Client: This site mixes exposed aromatic and greasy side chains with charges and backbone polar groups. How does an antibody cover the first kind while satisfying the rest? The target is a LexA family protein from Levilactobacillus, possibly a single domain of it.

Target sequence: MTNPNLIAVLAAVDRLIREHGYSPSVREIGELAGYTSSSMIYDRITALYEADCITYMPMQTRTIRVTSKGKRVLKEAEIHAN

Starting Fv, numbered sequentially along each chain: VH: EVQLVESGGGLVKPGGSLKLSCTASGFTLSKHHMSWVRQTPEKRLEWVAFIDSKDGETYYPDTVKGRFTISRDNAENTLYLQMSSLKSEDTAIYYCARVDLHTIHYWGLGTTLTVSS VL: DIQMTQSPSSLSASLGGRVTITCKASQDIEDFLAWYQHKPGKGPRLLIHYTDNLAPGIPSRFSGSGSGRDYSFSISNLEPEDVATYYCLQYYNSYSFGAGTKLELK

The two are predicted to dock like this:
């Protein structure tokens, strides 16, 4: 995965979970990732879920987690940025 | 443009069965969570089925569990609701809906089921 | 199950006016609440999600607020096209709708 917009949302999700100890809302993700439109956040969450970079329980809020694949994507993106 | 069109409603006697269809356009149905929500004659809304996009895991409220089955045909971009052991309380307008994350974002036009003797 | 108590069941208001509808949850739902507009012959339309986030294309005269168990929805500058039934939905855990509020213009 090399799409910078997907990586930015994935990084925001990962950071919010690490810093807050709970899974984020769409508003919280958008504020951290710098998006003004919730529809863009929903589309990117859908793509990340399809790519197995995040997982969550569909019928329960506050259950988003970054998968092992998602953490590898973030690590690789960090190495490339250096 | 996201569009959802339900069909297959009609008049059924108590204890009967009926299968509703929902054709999706403007998106790939199998990549999204999908739900069926009904509106009763008293104008109350209630969800009646949910299918997870990735694993296809299904969820139902107790009122319909064991009687209703949500399924999809990815090749036809179509969602289904198989209903059996129908009761008069199942009389409603049935809406197909797309769910993004946890939010019910898009709804179809509805198709009417009437369960009457 | 999370129960949603929506008030009032009906409203009548003047063109250009303001109305407020409330929903109370049986437990804390952490702002995971949406508002829908429903007109006969059409599917419901999402107006607001996560308490106060306007859906795309929804004018700012629609607004939401609240926290915990207590939530409000307002329409300002009422227009003829606002005649509809309005529903809240909690999506914190599973789905529960309010009973609806029918809005009419005088």
């Amino acid at each position: 995965m090399t799409n910078p917009n997907l990586i930015a949302v994935l990084a925001a999700v990962d950071r919010l979970i690490r810093e807050h100890g709970y899974s984020p809302s769409v508003r919280e993700i958008g504020e951290l990732a710098g998006y003004t439109s919730s529809s863009m956040i929903y589309d990117r969450i859908t793509a990340l879920y399809e790519a197995d970079c995040i997982t969550y329980m569909p019928m329960q809020t506050r259950t988003i987690r970054v998968t092992s694949k998602g953490k590898r994507v973030l690590k690789e993106a960090e190495i490339h940025a250096n | 443009e996201v569009q959802l069109v339900e069909s297959g409603g009609g008049l059924v006697k108590p204890g009967g069965s009926l299968k509703l269809s929902c054709t999706a356009s403007g998106f790939t149905l199998s990549k999204h969570h999908m739900s069926w929500v009904r509106q009763t004659p008293e104008k109350r809304l209630e969800w009646v089925a949910f299918i997870d996009s990735k694993d296809g895991e299904t969820y139902y409220p107790d009122t319909v569990k064991g009687r209703f089955t949500i399924s999809r045909d990815n090749a036809e971009n179509t969602l289904y609701l198989q209903m059996s052991s129908l009761k008069s309380e199942d009389t409603a307008i049935y809406y197909c809906a797309r769910v993004d994350l946890h939010t019910i974002h898009y709804w179809g036009l509805g198709t009417t089921l009437t369960v009457s003797s | 199950d999370i129960q949603m108590t929506q008030s009032p069941s009906s409203l009548s208001a003047s063109l250009g006016g303001r109305v407020t509808i409330t929903c109370k949850a049986s437990q804390d739902i952490e702002d995971f609440l949406a508002w829908y507009q429903h007109k006969p012959g059409k599917g419901p339309r999402l107006l607001i999600h996560y308490t106060d986030n306007l859906a795309p294309g929804i004018p700012s005269r629609f607004s939401g607020s609240g926290s915990g168990r207590d939530y409000s929805f307002s329409i300002s500058n009422l227009e003829p096209e606002d005649v509809a039934t309005y529903y809240c939905l909690q999506y914190y855990n599973s789905y529960s709708f309010g009973a609806g509020t029918k809005l009419e213009l005088k």

Consultant: It has to match shape and hydrogen bonding together, across both helices and loops. Every structure and binding outcome here is computed, and none is measured.

Client: The first mutant combines heavy D52E, light Y92N and light S94K. Heavy Asp52 hydrogen-bonds to target Tyr49 and touches Pro58, while light Tyr92 and Ser94 make backbone bonds to target Thr61 and Met59. Is it predicted to improve on the start?

Consultant: Yes, and all three replacements carry forward in the running best. Those bonds survive, while heavy Glu52 adds packing on target Tyr49, light Asn92 another bond to Thr61, and light Lys94 packing on Met59. The additions plausibly outweigh a lost bond from light Tyr50 to target Arg27, but none can be credited alone.

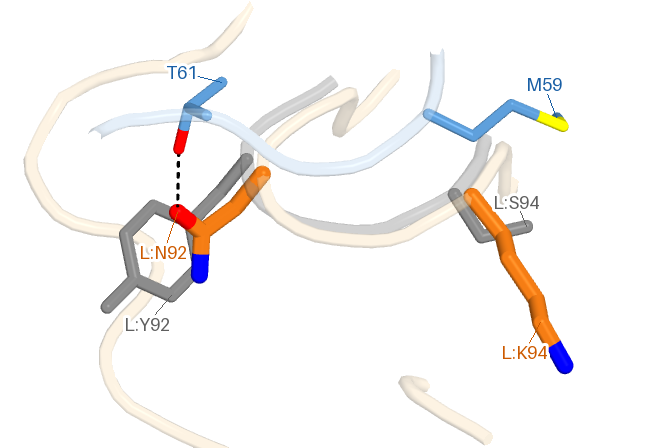
Light Y92N and S94K beside target Met59 and Thr61, with old side chains gray, new ones orange and target residues blue. The close-ups each come from a single predicted structure, whose polar contacts are dashed; the text follows the consensus of the predictions, so the two can differ.

Client: Heavy His102 lies against target Tyr56, Pro58 and Thr61 and bonds to the Pro58 backbone. Good or bad for predicted binding: heavy H102Y?

Consultant: Very bad. Tyrosine still touches target Tyr56 and Thr61 and reaches Gln60, but loses both interactions with Pro58. The larger ring probably cannot put a donor where histidine does.

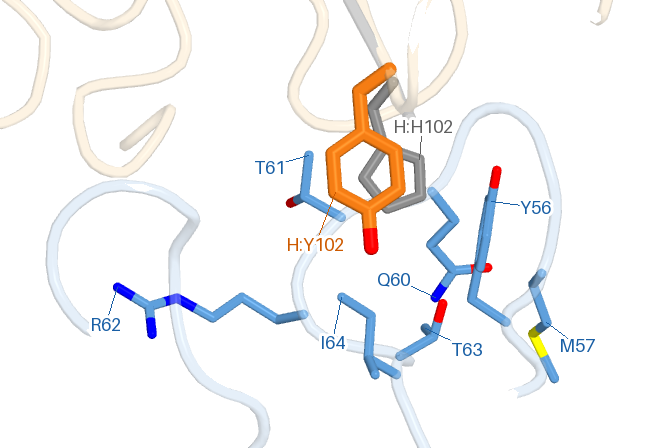
Heavy H102Y among target Tyr56, Gln60 and Thr61.

Client: Characterise the predicted outcome of heavy D100H and H102Y with light D31E. Heavy Asp100 rests on target Tyr42, heavy His102 holds Pro58, and light Asp31 has no steady contact.

Consultant: Greatly impaired binding. Heavy His100 gains a hydrogen bond to target Asp43 and light Glu31 a salt bridge to Arg27, but the Pro58 bond is gone again. H102Y does comparable harm alone, so it may explain the result.

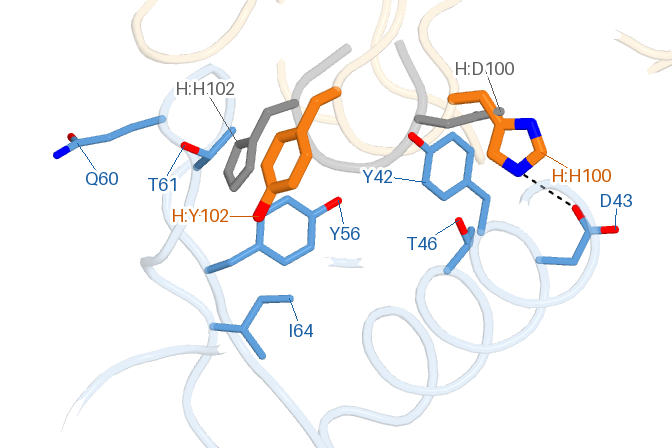
Heavy D100H and H102Y with target Tyr42, Asp43, Tyr56 and Thr61.

Client: Heavy His33 contacts target Tyr49, Tyr56 and Pro58, hydrogen-bonding to Tyr56. Is heavy H33G predicted to beat the running best?

Consultant: No, it is a large step backward. Glycine makes no steady contact, and heavy Glu52 and His102 lose some packing too. The ring seems both to fill this space and to support its neighbours.

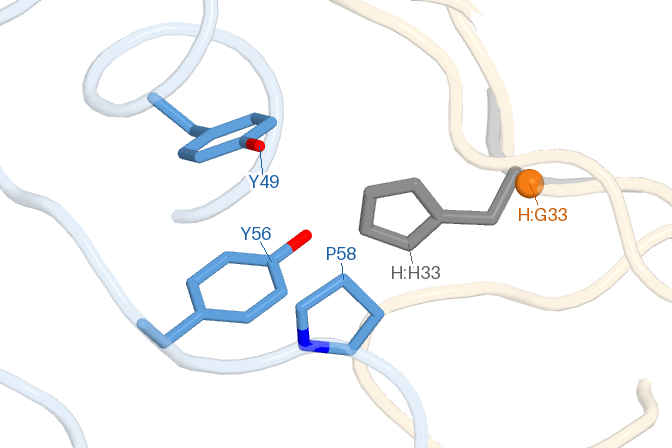
Heavy H33G facing target Tyr49, Tyr56 and Pro58.

Client: Heavy Phe50 covers target Pro58 and Met59, heavy Tyr59 touches Met59, and light Phe32 meets Thr61 and Arg62. Good or bad in the prediction: heavy F50L and Y59N with light F32I?

Consultant: Bad. Heavy Leu50 and Asn59 still reach target Met59, but Leu50 loses Pro58 and light Ile32 loses Arg62. Broad aromatic faces probably span these residues better, though the three effects cannot be separated.

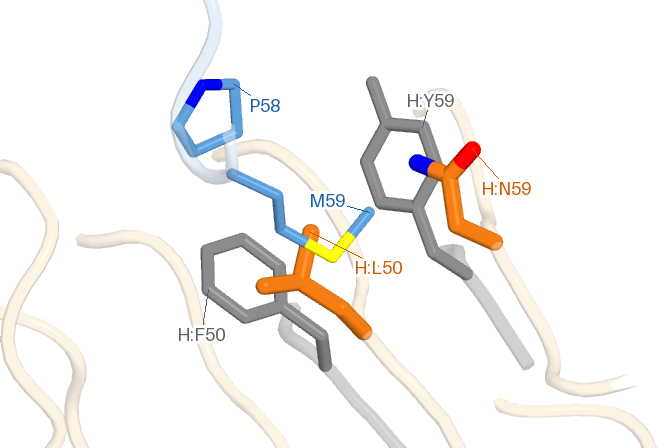
Heavy F50L and Y59N beside target Pro58 and Met59.

Client: Characterise the computed outcome of heavy H102N, at the histidine that bonds to the backbone of target Pro58.

Consultant: Severely impaired binding, with no reliable placement of the antibody. Asparagine can donate a hydrogen bond but has no ring. Taken with tyrosine, this suggests the position needs histidine's particular combination of size, flatness and polarity.

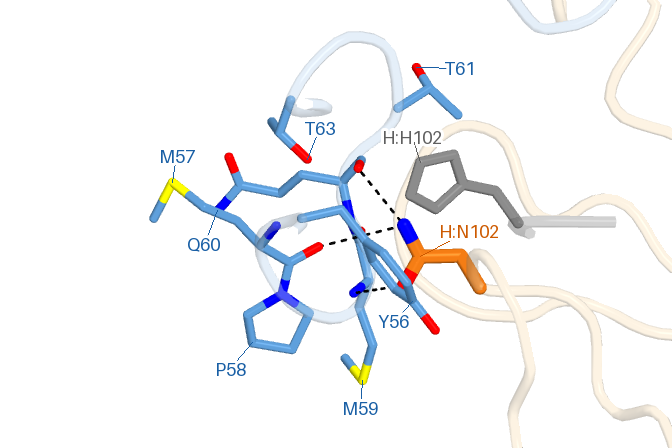
Heavy H102N near target Tyr56, Pro58 and Thr61.

Client: Heavy Ser30 grazes target Glu50, heavy Glu52 engages Tyr49 and Pro58, and light Tyr91 touches Thr61. Are heavy S30V and E52L with light Y91W a predicted improvement?

Consultant: No, a big setback. Light Trp91 keeps target Thr61, heavy Val30 has no steady partner, and heavy Leu52 retains only Pro58. Leucine cannot hydrogen-bond to Tyr49, which may contribute, but packing on target Tyr42 and Arg62 also thins.

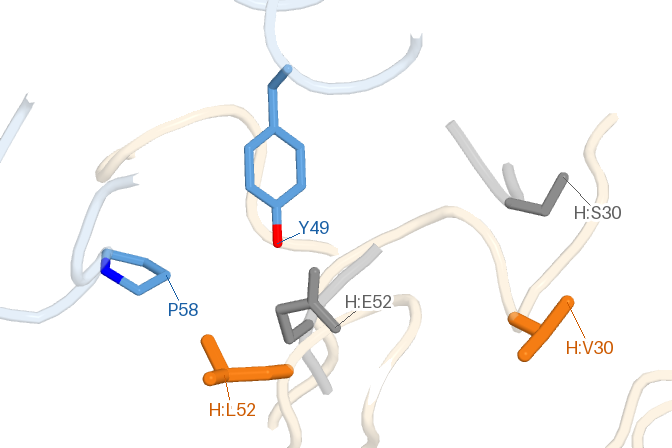
Heavy E52L and S30V with target Tyr49 and Pro58.

Client: Heavy His105 leans on target Tyr42. Good or bad for modelled binding: heavy H105E?

Consultant: Neither. Glutamate also lies against Tyr42, and heavy Thr103 adds contact with it. A ring appears unnecessary here.

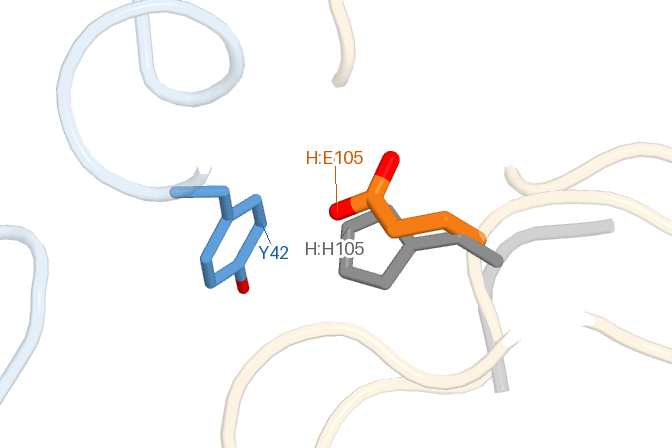
Heavy H105E beside target Tyr42.

Client: Light His49, in the framework, touches target Tyr42 and hydrogen-bonds to it. Characterise the predicted outcome of light H49F.

Consultant: Essentially unchanged binding. Phenylalanine gives up the bond but packs against target Ser38 and Tyr42, which may compensate.

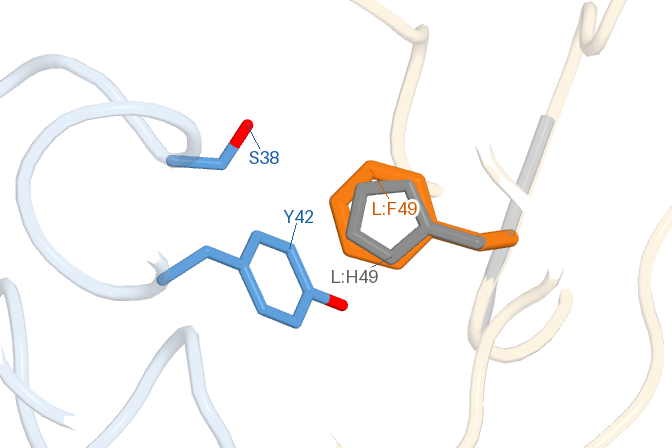
Light H49F with target Ser38 and Tyr42.

Client: Light Asp52 forms a salt bridge with target Arg27. Is light D52P expected to improve on the running best?

Consultant: No, they are roughly equal. Proline only brushes Arg27, so the bridge seems to add little, as is common for ion pairs exposed to water.

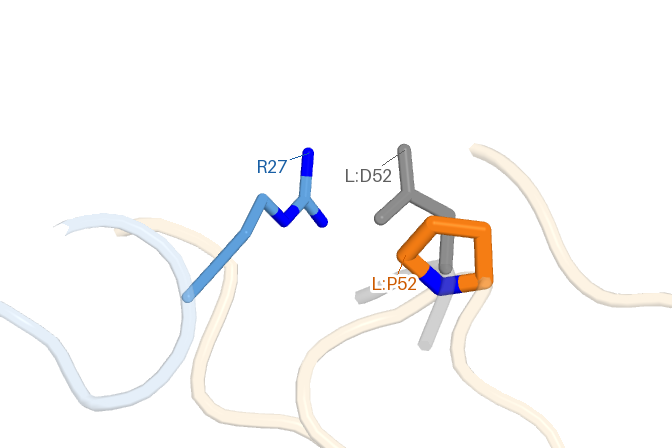
Light D52P near target Arg27.

Client: Light Tyr91 sits against target Thr61. Good or bad for predicted binding: light Y91F?

Consultant: Neither good nor bad. Phenylalanine makes only faint contact with Thr61, suggesting that the hydroxyl and this packing matter little.

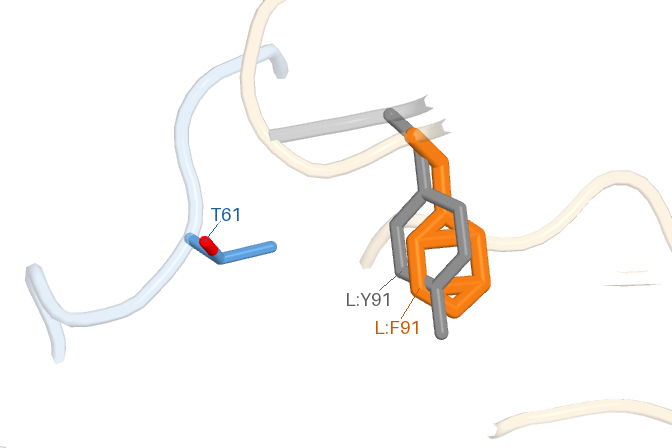
Light Y91F beside target Thr61.

Client: Characterise the predicted outcome of light Y50H, P56Q and K94G. Tyr50 lies on target Ser25 and Arg27 and bonds to Arg62, Pro56 skims Ser38 and Ser39, and Lys94 holds Met59.

Consultant: About the same binding. Light His50 trades the old contacts for hydrogen bonds to target Arg27, and light Gln56 remains marginal. Light Gly94 loses packing on target Met59 but keeps the backbone bond, which needs no side chain. Small gains and losses may cancel.

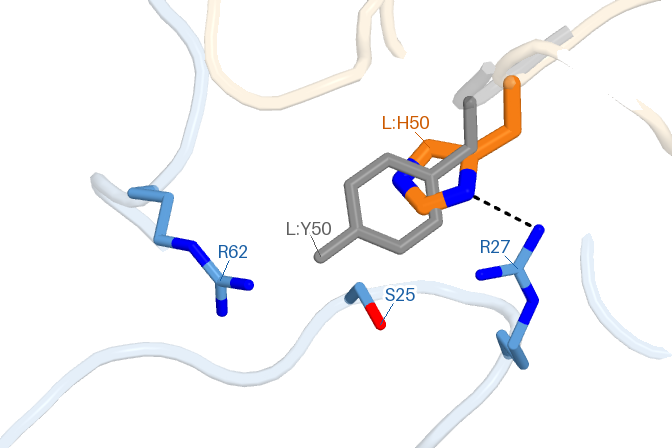
Light Y50H with target Ser25, Arg27 and Arg62.

Client: Light Phe32 contacts target Thr61 and Arg62, light Asn53 bonds to Arg27, and light Tyr95 touches Met59. Are light F32H, N53R and Y95P predicted to be an improvement?

Consultant: No, they are far worse, and the antibody shifts. Light Arg53 now reaches target Ser39 and forms a salt bridge with Asp43, while light His32 loses Arg62 and light Pro95 keeps Met59. Heavy Glu52 lets go of target Tyr49. The new ion pair may come at the expense of the wider fit, though no replacement is isolated.

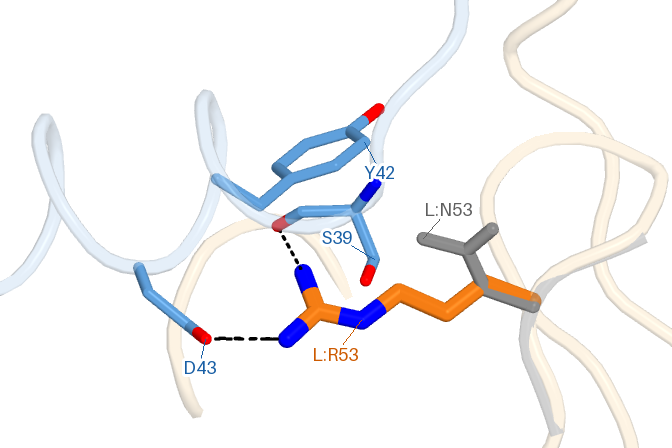
Light N53R near target Ser39, Tyr42 and Asp43, with the old binder laid onto the new pose.

Client: Heavy His33 meets target Tyr49, Tyr56 and Pro58, heavy Phe50 covers Pro58 and Met59, and light Lys94 holds Met59. Good or bad in the prediction: heavy H33M and F50Q with light K94M?

Consultant: Very bad, and no dependable binding arrangement emerges. Removing two rings around target Pro58 is a plausible cause, consistent with the other mutants at those heavy positions.

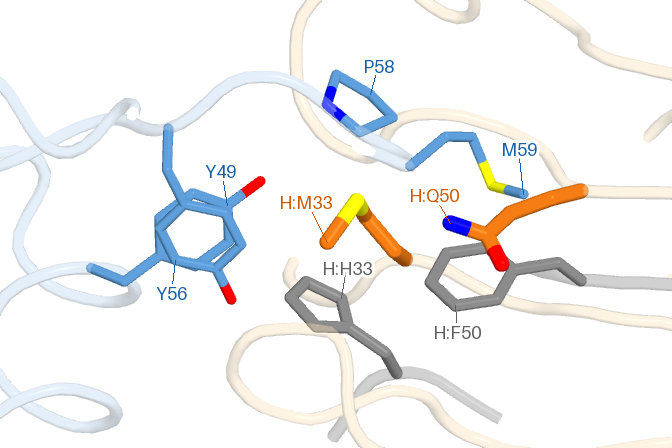
Heavy H33M and F50Q with target Tyr49, Tyr56, Pro58 and Met59.

Client: Heavy Lys54 lies along target Tyr49 and pairs with target Asp52. Characterise the computed outcome of heavy K54P.

Consultant: Strongly impaired binding, with the antibody's position left uncertain. Proline removes the charge and the long side chain and constrains the backbone, so lost contacts or a distorted loop could be responsible.

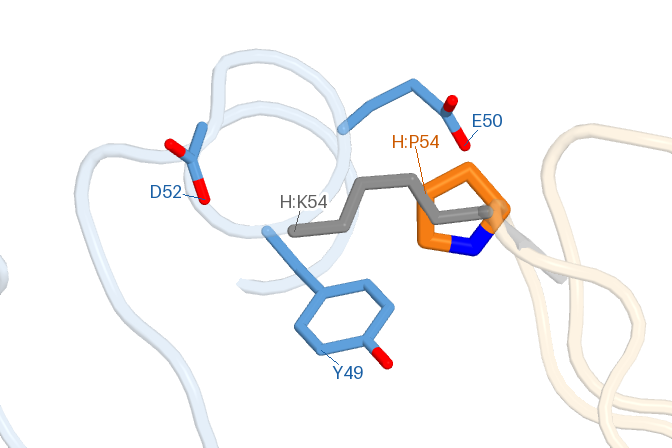
Heavy K54P near target Tyr49, Glu50 and Asp52, with the mutant laid onto the earlier design's pose.

Client: Heavy Glu52 engages target Tyr49 and Pro58, heavy Tyr59 touches Met59, and light Asn92 bonds to Thr61. Are heavy E52W and Y59G with light N92D predicted to surpass the running best?

Consultant: No, they fall far behind, without a trustworthy pose to read contacts from. Tryptophan may crowd target Tyr49 and glycine may uncover Met59, but the cause is unresolved.

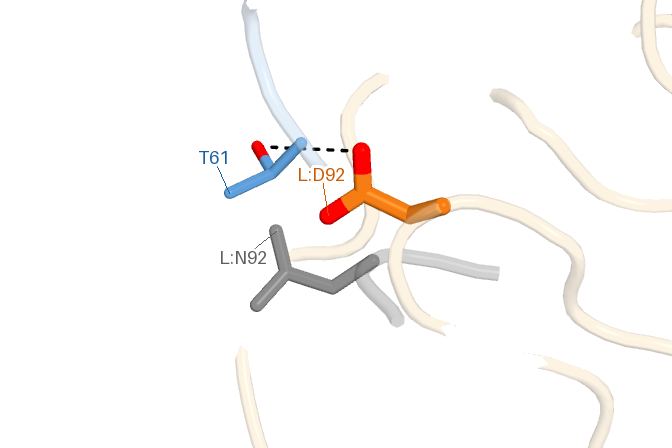
Light N92D beside target Thr61.

Client: Light Tyr50 rests on target Ser25 and Arg27 and hydrogen-bonds to Arg62. Good or bad for predicted binding: light Y50E?

Consultant: Very good, and this becomes the running best. Glutamate packs on target Ser25 and Val26 and bonds to the backbone of Val26 and Arg27, while its own backbone also bonds to Arg27. Those two residues begin a helix, where free amide groups suit a carboxylate. Capping them probably explains the gain, and would explain why the histidine-containing mutant shows none.

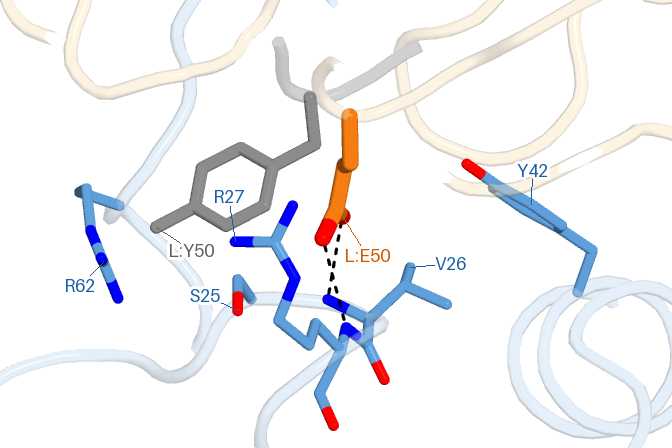
Light Y50E with target Ser25, Val26, Arg27 and Arg62.

Client: Light Asn93 hardly reaches target Met59 and Gln60. Characterise the predicted outcome of light N93Y.

Consultant: No real change in binding. Tyrosine packs on target Gln60, but covering that polar side chain apparently earns little, so light Asn93 stays.

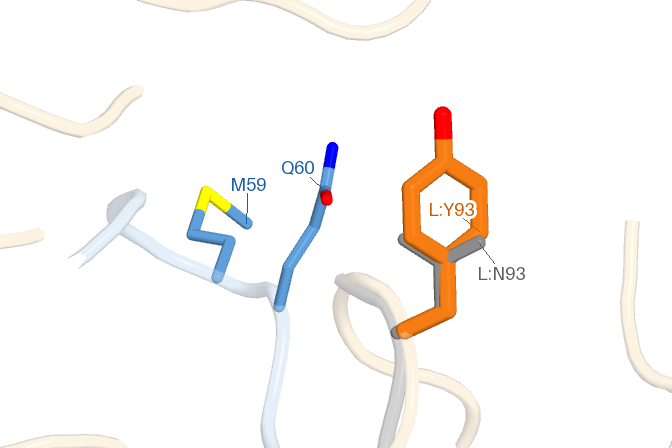
Light N93Y near target Met59 and Gln60.

Client: Which design is best overall?

Consultant: The one carrying heavy D52E with light Y50E, Y92N and S94K. It is predicted to bind far better than the start, with a confidently modelled interface.

Final sequence: VH: EVQLVESGGGLVKPGGSLKLSCTASGFTLSKHHMSWVRQTPEKRLEWVAFIESKDGETYYPDTVKGRFTISRDNAENTLYLQMSSLKSEDTAIYYCARVDLHTIHYWGLGTTLTVSS VL: DIQMTQSPSSLSASLGGRVTITCKASQDIEDFLAWYQHKPGKGPRLLIHETDNLAPGIPSRFSGSGSGRDYSFSISNLEPEDVATYYCLQYNNKYSFGAGTKLELK

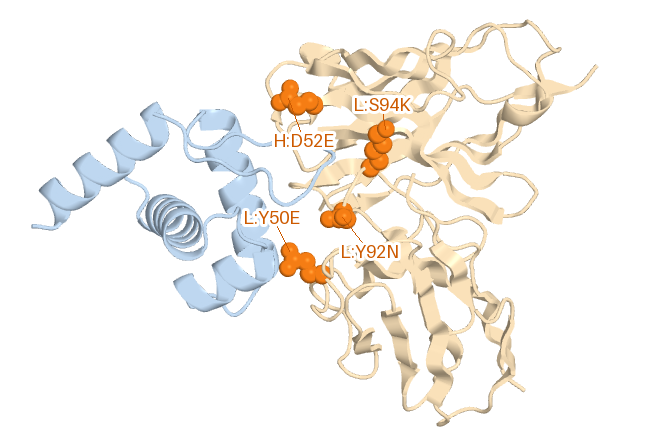
The final complex, target pale blue and binder pale orange, with side chains that differ from the start as orange spheres.

Client: What does this target want from a binder?

Consultant: The predictions favor a close fit around target Tyr49, Tyr56, Pro58 and Met59. That means histidines at heavy 33 and 102 for packing and hydrogen bonding, lysine at heavy 54 and, less certainly, glutamate at heavy 52 and aromatic rings at heavy 50 and 59. Heavy Leu101 supplies nonpolar contact with target Tyr42, Ile45, Tyr56 and Ile64, though it is never varied.

On the light chain they favor glutamate at 50 against the backbone of target Val26 and Arg27, while 92 and 94 keep backbone bonds to Thr61 and Met59. Heavy 105 and light 49, 52, 91 and 93 tolerate the replacements tried. Avoid exchanging the two central histidines, stripping rings from around target Pro58, putting proline at heavy 54, or counting on a new salt bridge to repay a disturbed central fit.